# Substitutions in a nanobody directed at a bacterial isomerase

The target is (4S)-4-hydroxy-5-phosphonooxypentane-2,3-dione isomerase from Alphaproteobacteria.

Target sequence: MLIQMVNIKVKEGHAAEFLEAFRINYEGTRSEPGNLRFDVLRDPQDENTFLIYEVFRSAEALEDHRRTEHYKECVRIIDPILAGPRTKVYYNAEMADFL

Starting nanobody (VHH), numbered sequentially along the chain: EVQLLESGGGLVQPGGSLRLSCAASGFTVSNYLMSWVRQAPGKGPEWVSGIVGDAGLKYYADSVQGRFTISRDNSKNTLYLQMNSLRAEDTAVYYCARHKGNTVKDGGGPGPIDSRGQGTLVTVSS

All structures and binding effects described here are computed predictions, not measurements.

## The binder loops along target residues 85–92

Round 1 introduces D54E in CDR2, where binder Asp54 lies against target Asn92 and forms a backbone hydrogen bond with it. The modelled interaction is essentially unchanged, and the starting design remains the template, the best design so far. The longer Glu54 only grazes Asn92, and binder Tyr59 stops packing against target Tyr90, suggesting that these contacts are dispensable.

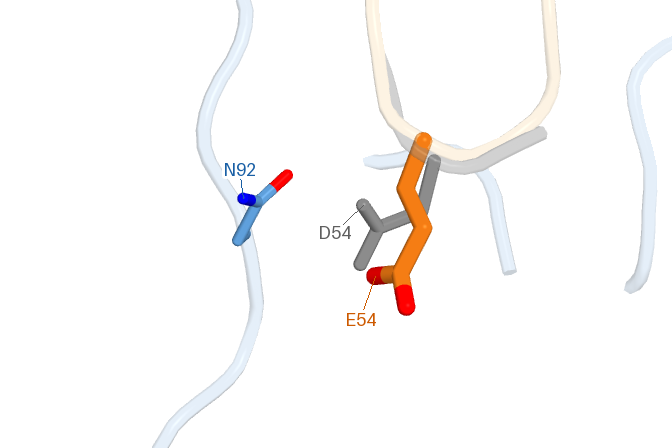
D54E beside target Asn92, with the old side chain in gray, the new one in orange and the target in blue. Dashes in these pictures mark polar contacts in a single prediction; the text goes by what most predictions agree on, which may be fewer bonds.

Round 2 combines D54P, at the same Asn92 contact, with N102R in CDR3, where binder Asn102 rests on target Tyr90 and pairs with it through a backbone hydrogen bond. The pair is computed to be strongly unfavorable and is discarded. No reliable binding pose emerges. Proline may constrain CDR2, or arginine may fit poorly beside the target strand.

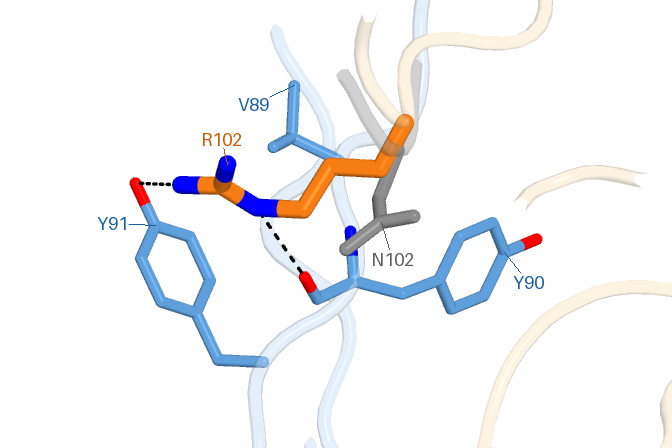
N102R near target Val89, Tyr90 and Tyr91.

In round 3, K105D replaces a CDR3 lysine lying across target Pro85 and Thr87. The modelled interaction gets weaker, so the lysine stays. Asp105 hydrogen-bonds to Thr87, and binder Asn102 gains a hydrogen bond to the target Tyr90 backbone, but the lysine's packing is lost. Polar contacts apparently do not compensate for putting a short, acidic side chain here.

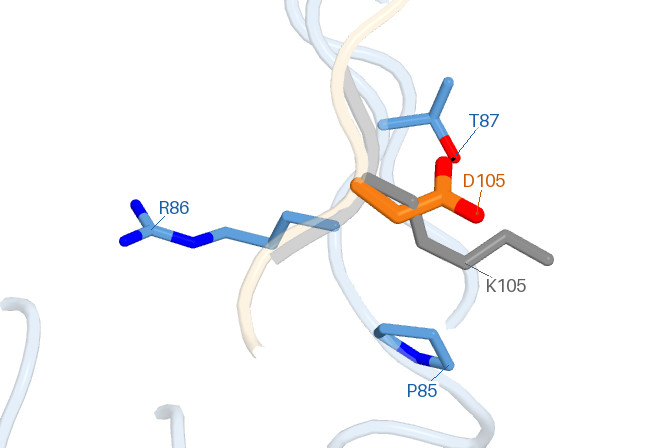
K105D alongside target Pro85, Arg86 and Thr87.

Round 4 tests D54E/Y59I in CDR2. Binder Asp54 contacts target Asn92, while Tyr59 both packs against and hydrogen-bonds to target Tyr90. The combination is computed to be favorable and becomes the template. Glu54 rests against Asn92, and Ile59 has no persistent target contact. Since D54E alone is neutral, Y59I appears to make the difference, at least alongside Glu54, although the contacts do not explain why.

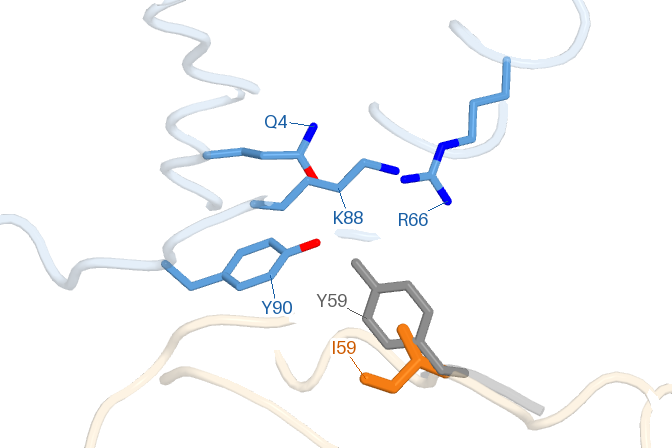
Y59I with target Gln4, Arg66, Lys88 and Tyr90.

Round 5 applies G53T/E54D beside target Asn92, which binder Gly53 brushes and Glu54 contacts more fully. The computed effect is about neutral, and the template is retained. Thr53 reaches target Tyr90, whereas Asp54 only skims target Met1 and Asn92, so gained and lost packing may cancel.

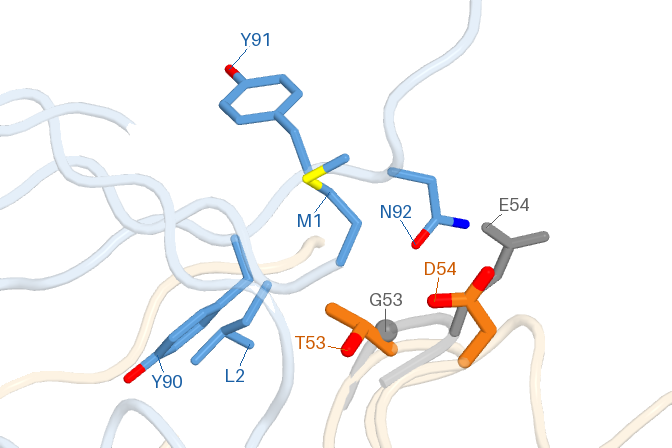
G53T/E54D among target Met1, Leu2, Tyr90, Tyr91 and Asn92.

## The surface around target Tyr90 and Leu2

Round 6 introduces N102S/V104L. Binder Asn102 and Val104 pair with the backbones of target Tyr90 and Lys88, respectively, and both lean on Tyr90. The modelled interaction gets much weaker, and neither substitution is kept. The binder can no longer be placed with confidence. A smaller residue at 102 or the loss of strand-favoring valine at 104 could unsettle the pairing.

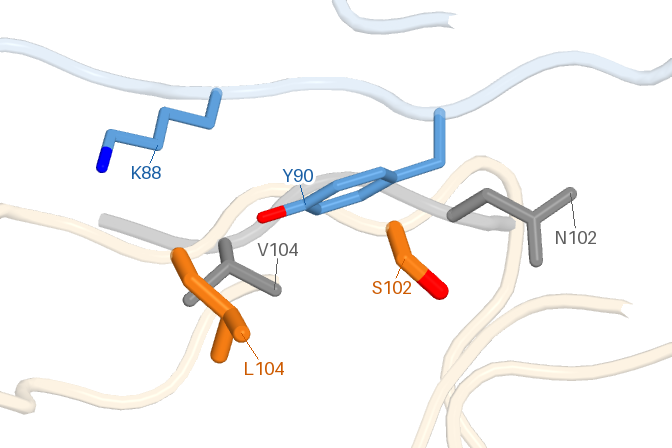
N102S/V104L opposite target Lys88 and Tyr90.

In round 7, A55F/L57W enlarges two CDR2 side chains. Ala55 touches target Leu2, while Leu57 sits among target Leu2, Tyr90 and the helical residues Ala59 and Leu62. The change is computed to be highly unfavorable and is dropped. No dependable pose results, perhaps because this largely hydrophobic patch cannot accommodate both aromatic side chains.

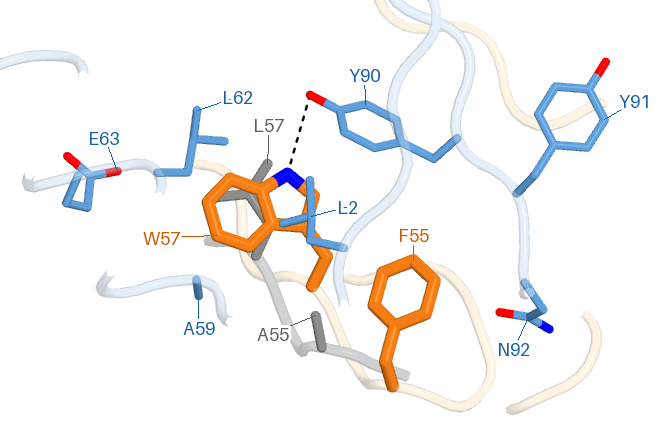
A55F/L57W with nearby target residues, including Leu2, Ala59, Leu62 and Tyr90.

## The CDR3 flanks and target Pro85

Round 8 makes G101H at a CDR3 glycine with no sustained target contact. The modelled interaction gets stronger, and His101 enters the template. The histidine makes no lasting contact either, leaving the gain unexplained by the interface. Replacing a flexible glycine might help hold the loop in shape.

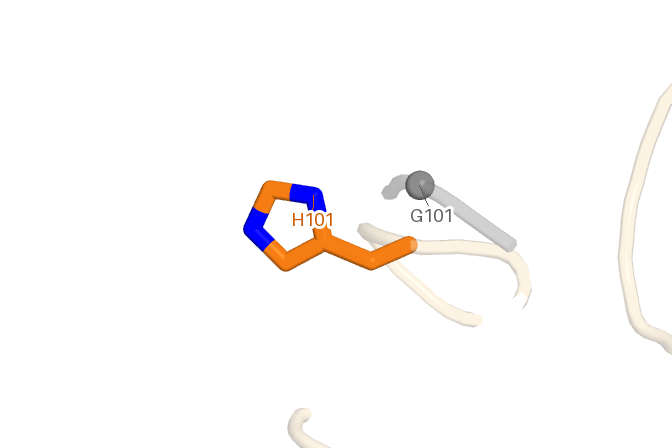
G101H, with no target residue near enough to be drawn.

Round 9 pairs K105I with G108E. In the template, binder Lys105 lies against target Pro85, and Gly108 has no regular partner. This pair is computed to be favorable and is carried forward. Ile105 keeps the Pro85 contact, and Glu108 just reaches the same residue. Isoleucine plausibly suits the nonpolar proline ring, but either substitution could account for the gain.

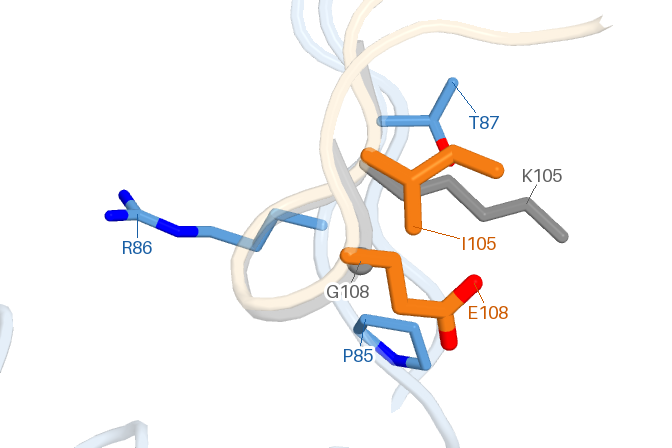
K105I/G108E near target Pro85, Arg86 and Thr87.

## The paired strand and the adjoining helix

Round 10 tests N102Y/D106W. Binder Asn102 pairs with the target Tyr90 backbone. Asp106 pairs with the backbone of target Arg86, packs against that residue and forms salt bridges with it and target Lys88. The modelled interaction becomes far weaker, and the template stands. No credible pose is found. Losing the negative charge is a plausible cause, though added bulk at either position may contribute.

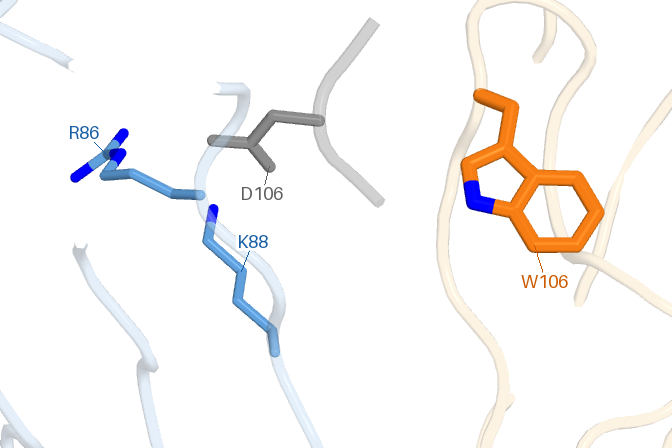
D106W overlaid on the earlier design's pose, beside target Arg86 and Lys88.

Round 11 applies N102H/V104Y to the binder residues paired with target Tyr90 and Lys88; Val104 also nestles against Tyr90. The result is computed to be unfavorable and is not retained. Backbone pairing survives and His102 packs against Tyr90, but Tyr104 lies against Lys88 instead of Tyr90. Binder Glu54 loses the backbone hydrogen bond to target Asn92 present in this template, while Thr103 and Asp106 lose packing with target Val89 and Arg86, respectively. The larger rings may shift how the binder sits.

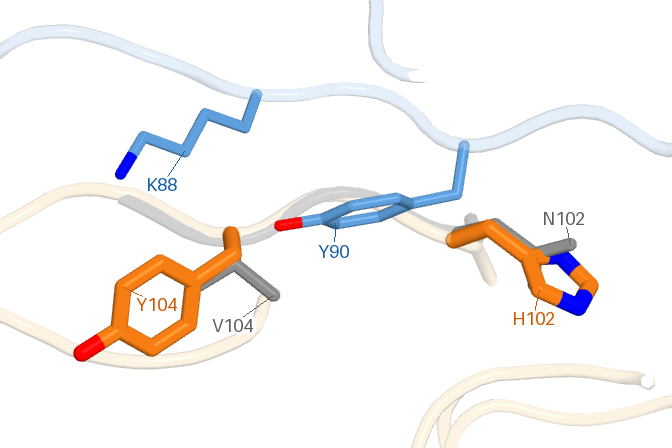
N102H/V104Y facing target Lys88 and Tyr90.

In round 12, L57F/N102L alters the binder leucine contacting target Leu2, Ala59, Leu62 and Tyr90, together with the asparagine paired with Tyr90. A weaker modelled interaction leaves the template in place. Phe57 keeps those neighbors and adds target Glu63, while Leu102 keeps the backbone bond and adds packing against Tyr90. These contacts do not account for the decline.

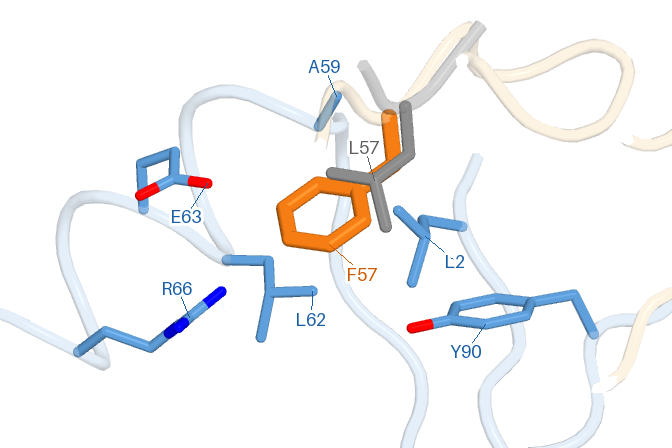
L57F among target Leu2, Ala59, Leu62, Glu63, Arg66 and Tyr90.

Round 13 introduces N102Q/I105P, where binder Asn102 bonds to the target Tyr90 backbone and Ile105 rests on target Pro85. Computed to be markedly unfavorable, the variant is set aside. Gln102 preserves the pairing and lies against Tyr90, but Pro105 leaves Pro85 and only brushes target Arg86 and Thr87. The backbone hydrogen bond between binder Glu54 and target Asn92 also disappears. Proline may distort the segment between the paired binder residues 104 and 106, although its effect is not isolated.

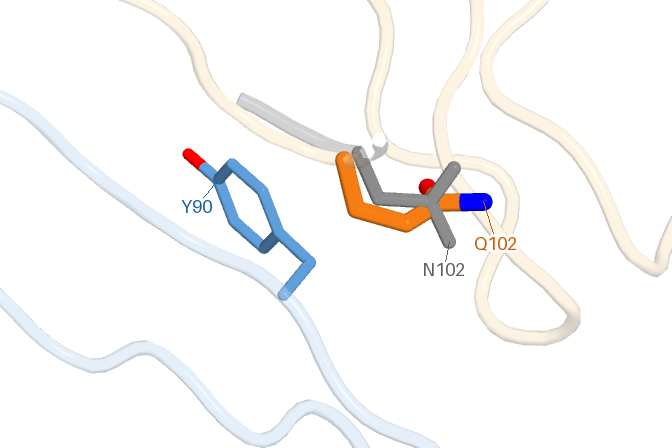
N102Q next to target Tyr90.

Round 14 tests N102W/V104Y, again replacing the binder asparagine paired with target Tyr90 and the valine that pairs with target Lys88 and touches Tyr90. The modelled interaction weakens, and the template is unchanged. Backbone pairing persists, and Trp102 spreads over target Tyr90, Tyr91 and Asn92. As in round 11, Tyr104 trades Tyr90 packing for Lys88, a shared feature suggesting that valine's contact with the ring matters.

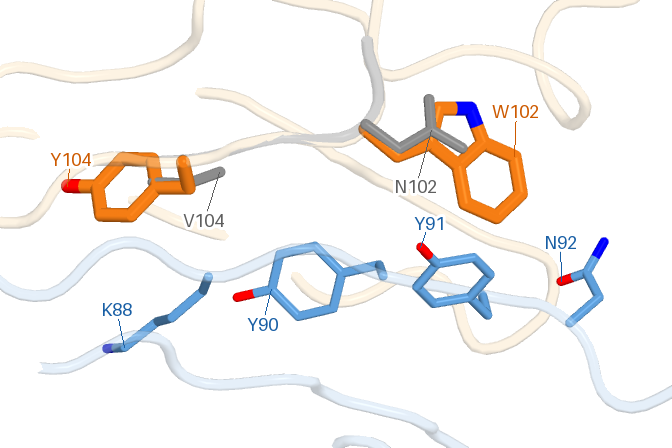
N102W/V104Y along target Lys88, Tyr90, Tyr91 and Asn92.

Round 15 makes L57I/I105E. Binder Leu57 spans target Leu2, Ala59, Leu62 and Tyr90, and Ile105 meets target Pro85. The pair is computed to be strongly unfavorable and is rejected. Ile57 retains Leu2 and Tyr90 but loses the helix contacts, possibly because it branches nearer the backbone. Glu105 packs against target Pro85 and Thr87, so any penalty there may come from its negative charge, consistent with round 3.

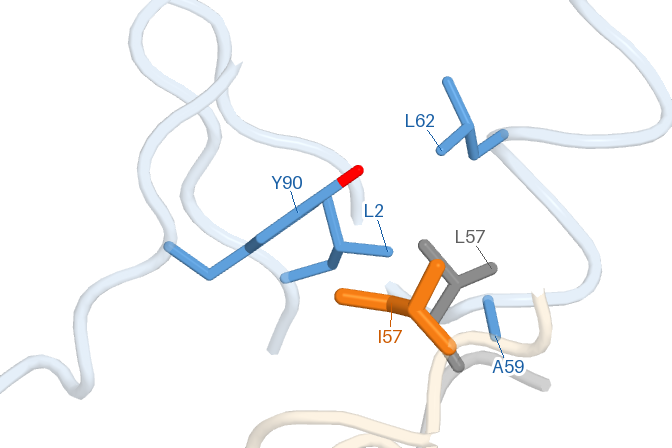
L57I with target Leu2, Ala59, Leu62 and Tyr90.

## The target's basic patch and amino terminus

In round 16, D106M replaces the binder aspartate that pairs with target Arg86 and forms salt bridges with Arg86 and Lys88. The modelled interaction gets weaker, so Asp106 is kept. Met106 maintains the backbone bond and packs against both basic residues, but cannot form salt bridges. This single substitution suggests that complementary charge is worth more here than additional packing.

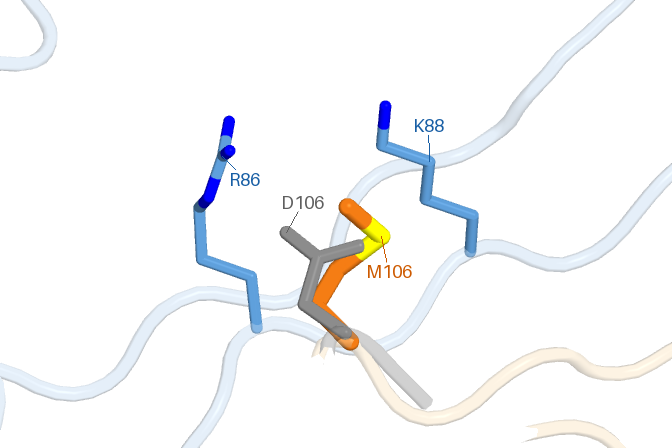
D106M beside target Arg86 and Lys88.

Round 17 applies V104K/D106R to the binder valine touching target Lys88 and Tyr90 and the aspartate bridging target Arg86 and Lys88. The computed effect is severely unfavorable, and both substitutions are discarded. The binder's placement becomes uncertain. Repulsion between the new positive charges and the target's basic side chains is a likely reason.

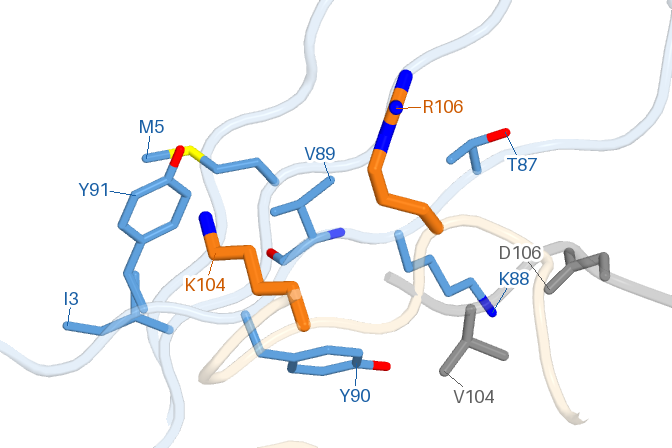
V104K/D106R overlaid on the earlier design's pose, with target Ile3, Met5 and Thr87 through Tyr91.

Round 18 introduces A55R where the binder alanine meets target Leu2. The modelled interaction gets much weaker, and Ala55 stays. No trustworthy pose is obtained. A long, charged side chain probably fits poorly at this close nonpolar contact, and a size limit would also agree with round 7.

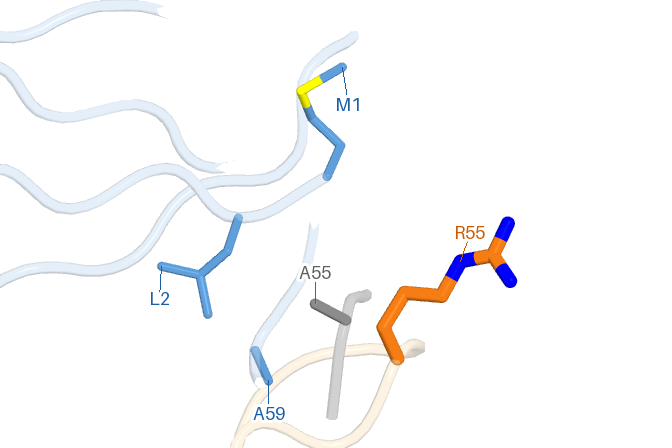
A55R near target Met1, Leu2 and Ala59.

## The resulting interface

The best design is the template from round 9, carrying D54E/Y59I/G101H/K105I/G108E. Its modelled interaction is much stronger than that of the starting nanobody, and its interface is predicted with confidence.

Final sequence: EVQLLESGGGLVQPGGSLRLSCAASGFTVSNYLMSWVRQAPGKGPEWVSGIVGEAGLKIYADSVQGRFTISRDNSKNTLYLQMNSLRAEDTAVYYCARHKHNTVIDGEGPGPIDSRGQGTLVTVSS

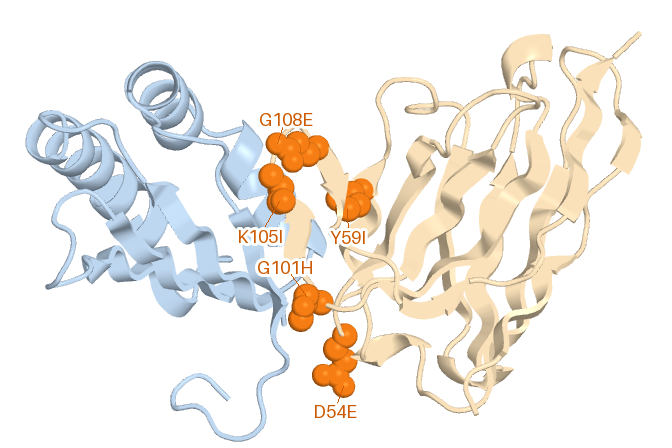
The final complex, with the target in pale blue, the binder in pale orange and side chains differing from the start as orange spheres.

The predictions favor a CDR3 whose residues 102, 104 and 106 pair with the backbones of target Tyr90, Lys88 and Arg86, with binder Thr103 against target Val89. Binder position 106 is best served by aspartate facing the basic patch, 104 by compact valine against Tyr90, and 105 by a hydrocarbon side chain against Pro85. Every variant replacing binder Asn102 fares worse, although each also carries another substitution.

In CDR2, the predictions favor small Ala55 against target Leu2 and Leu57 reaching from Leu2 and Tyr90 to the target helix. Binder Val52 also packs against Tyr90, and position 54 accepts aspartate or glutamate beside target Asn92. Binder Ile59 and His101 appear to help without persistent target contact.

The predictions argue against bulky residues at binder positions 55 and 104, reshaping Leu57, acidic residues or proline at 105, and removing or reversing the charge at 106, though much of this evidence comes from paired substitutions. They favor preserving backbone pairing, close nonpolar fit and complementary charge over simply adding contacts.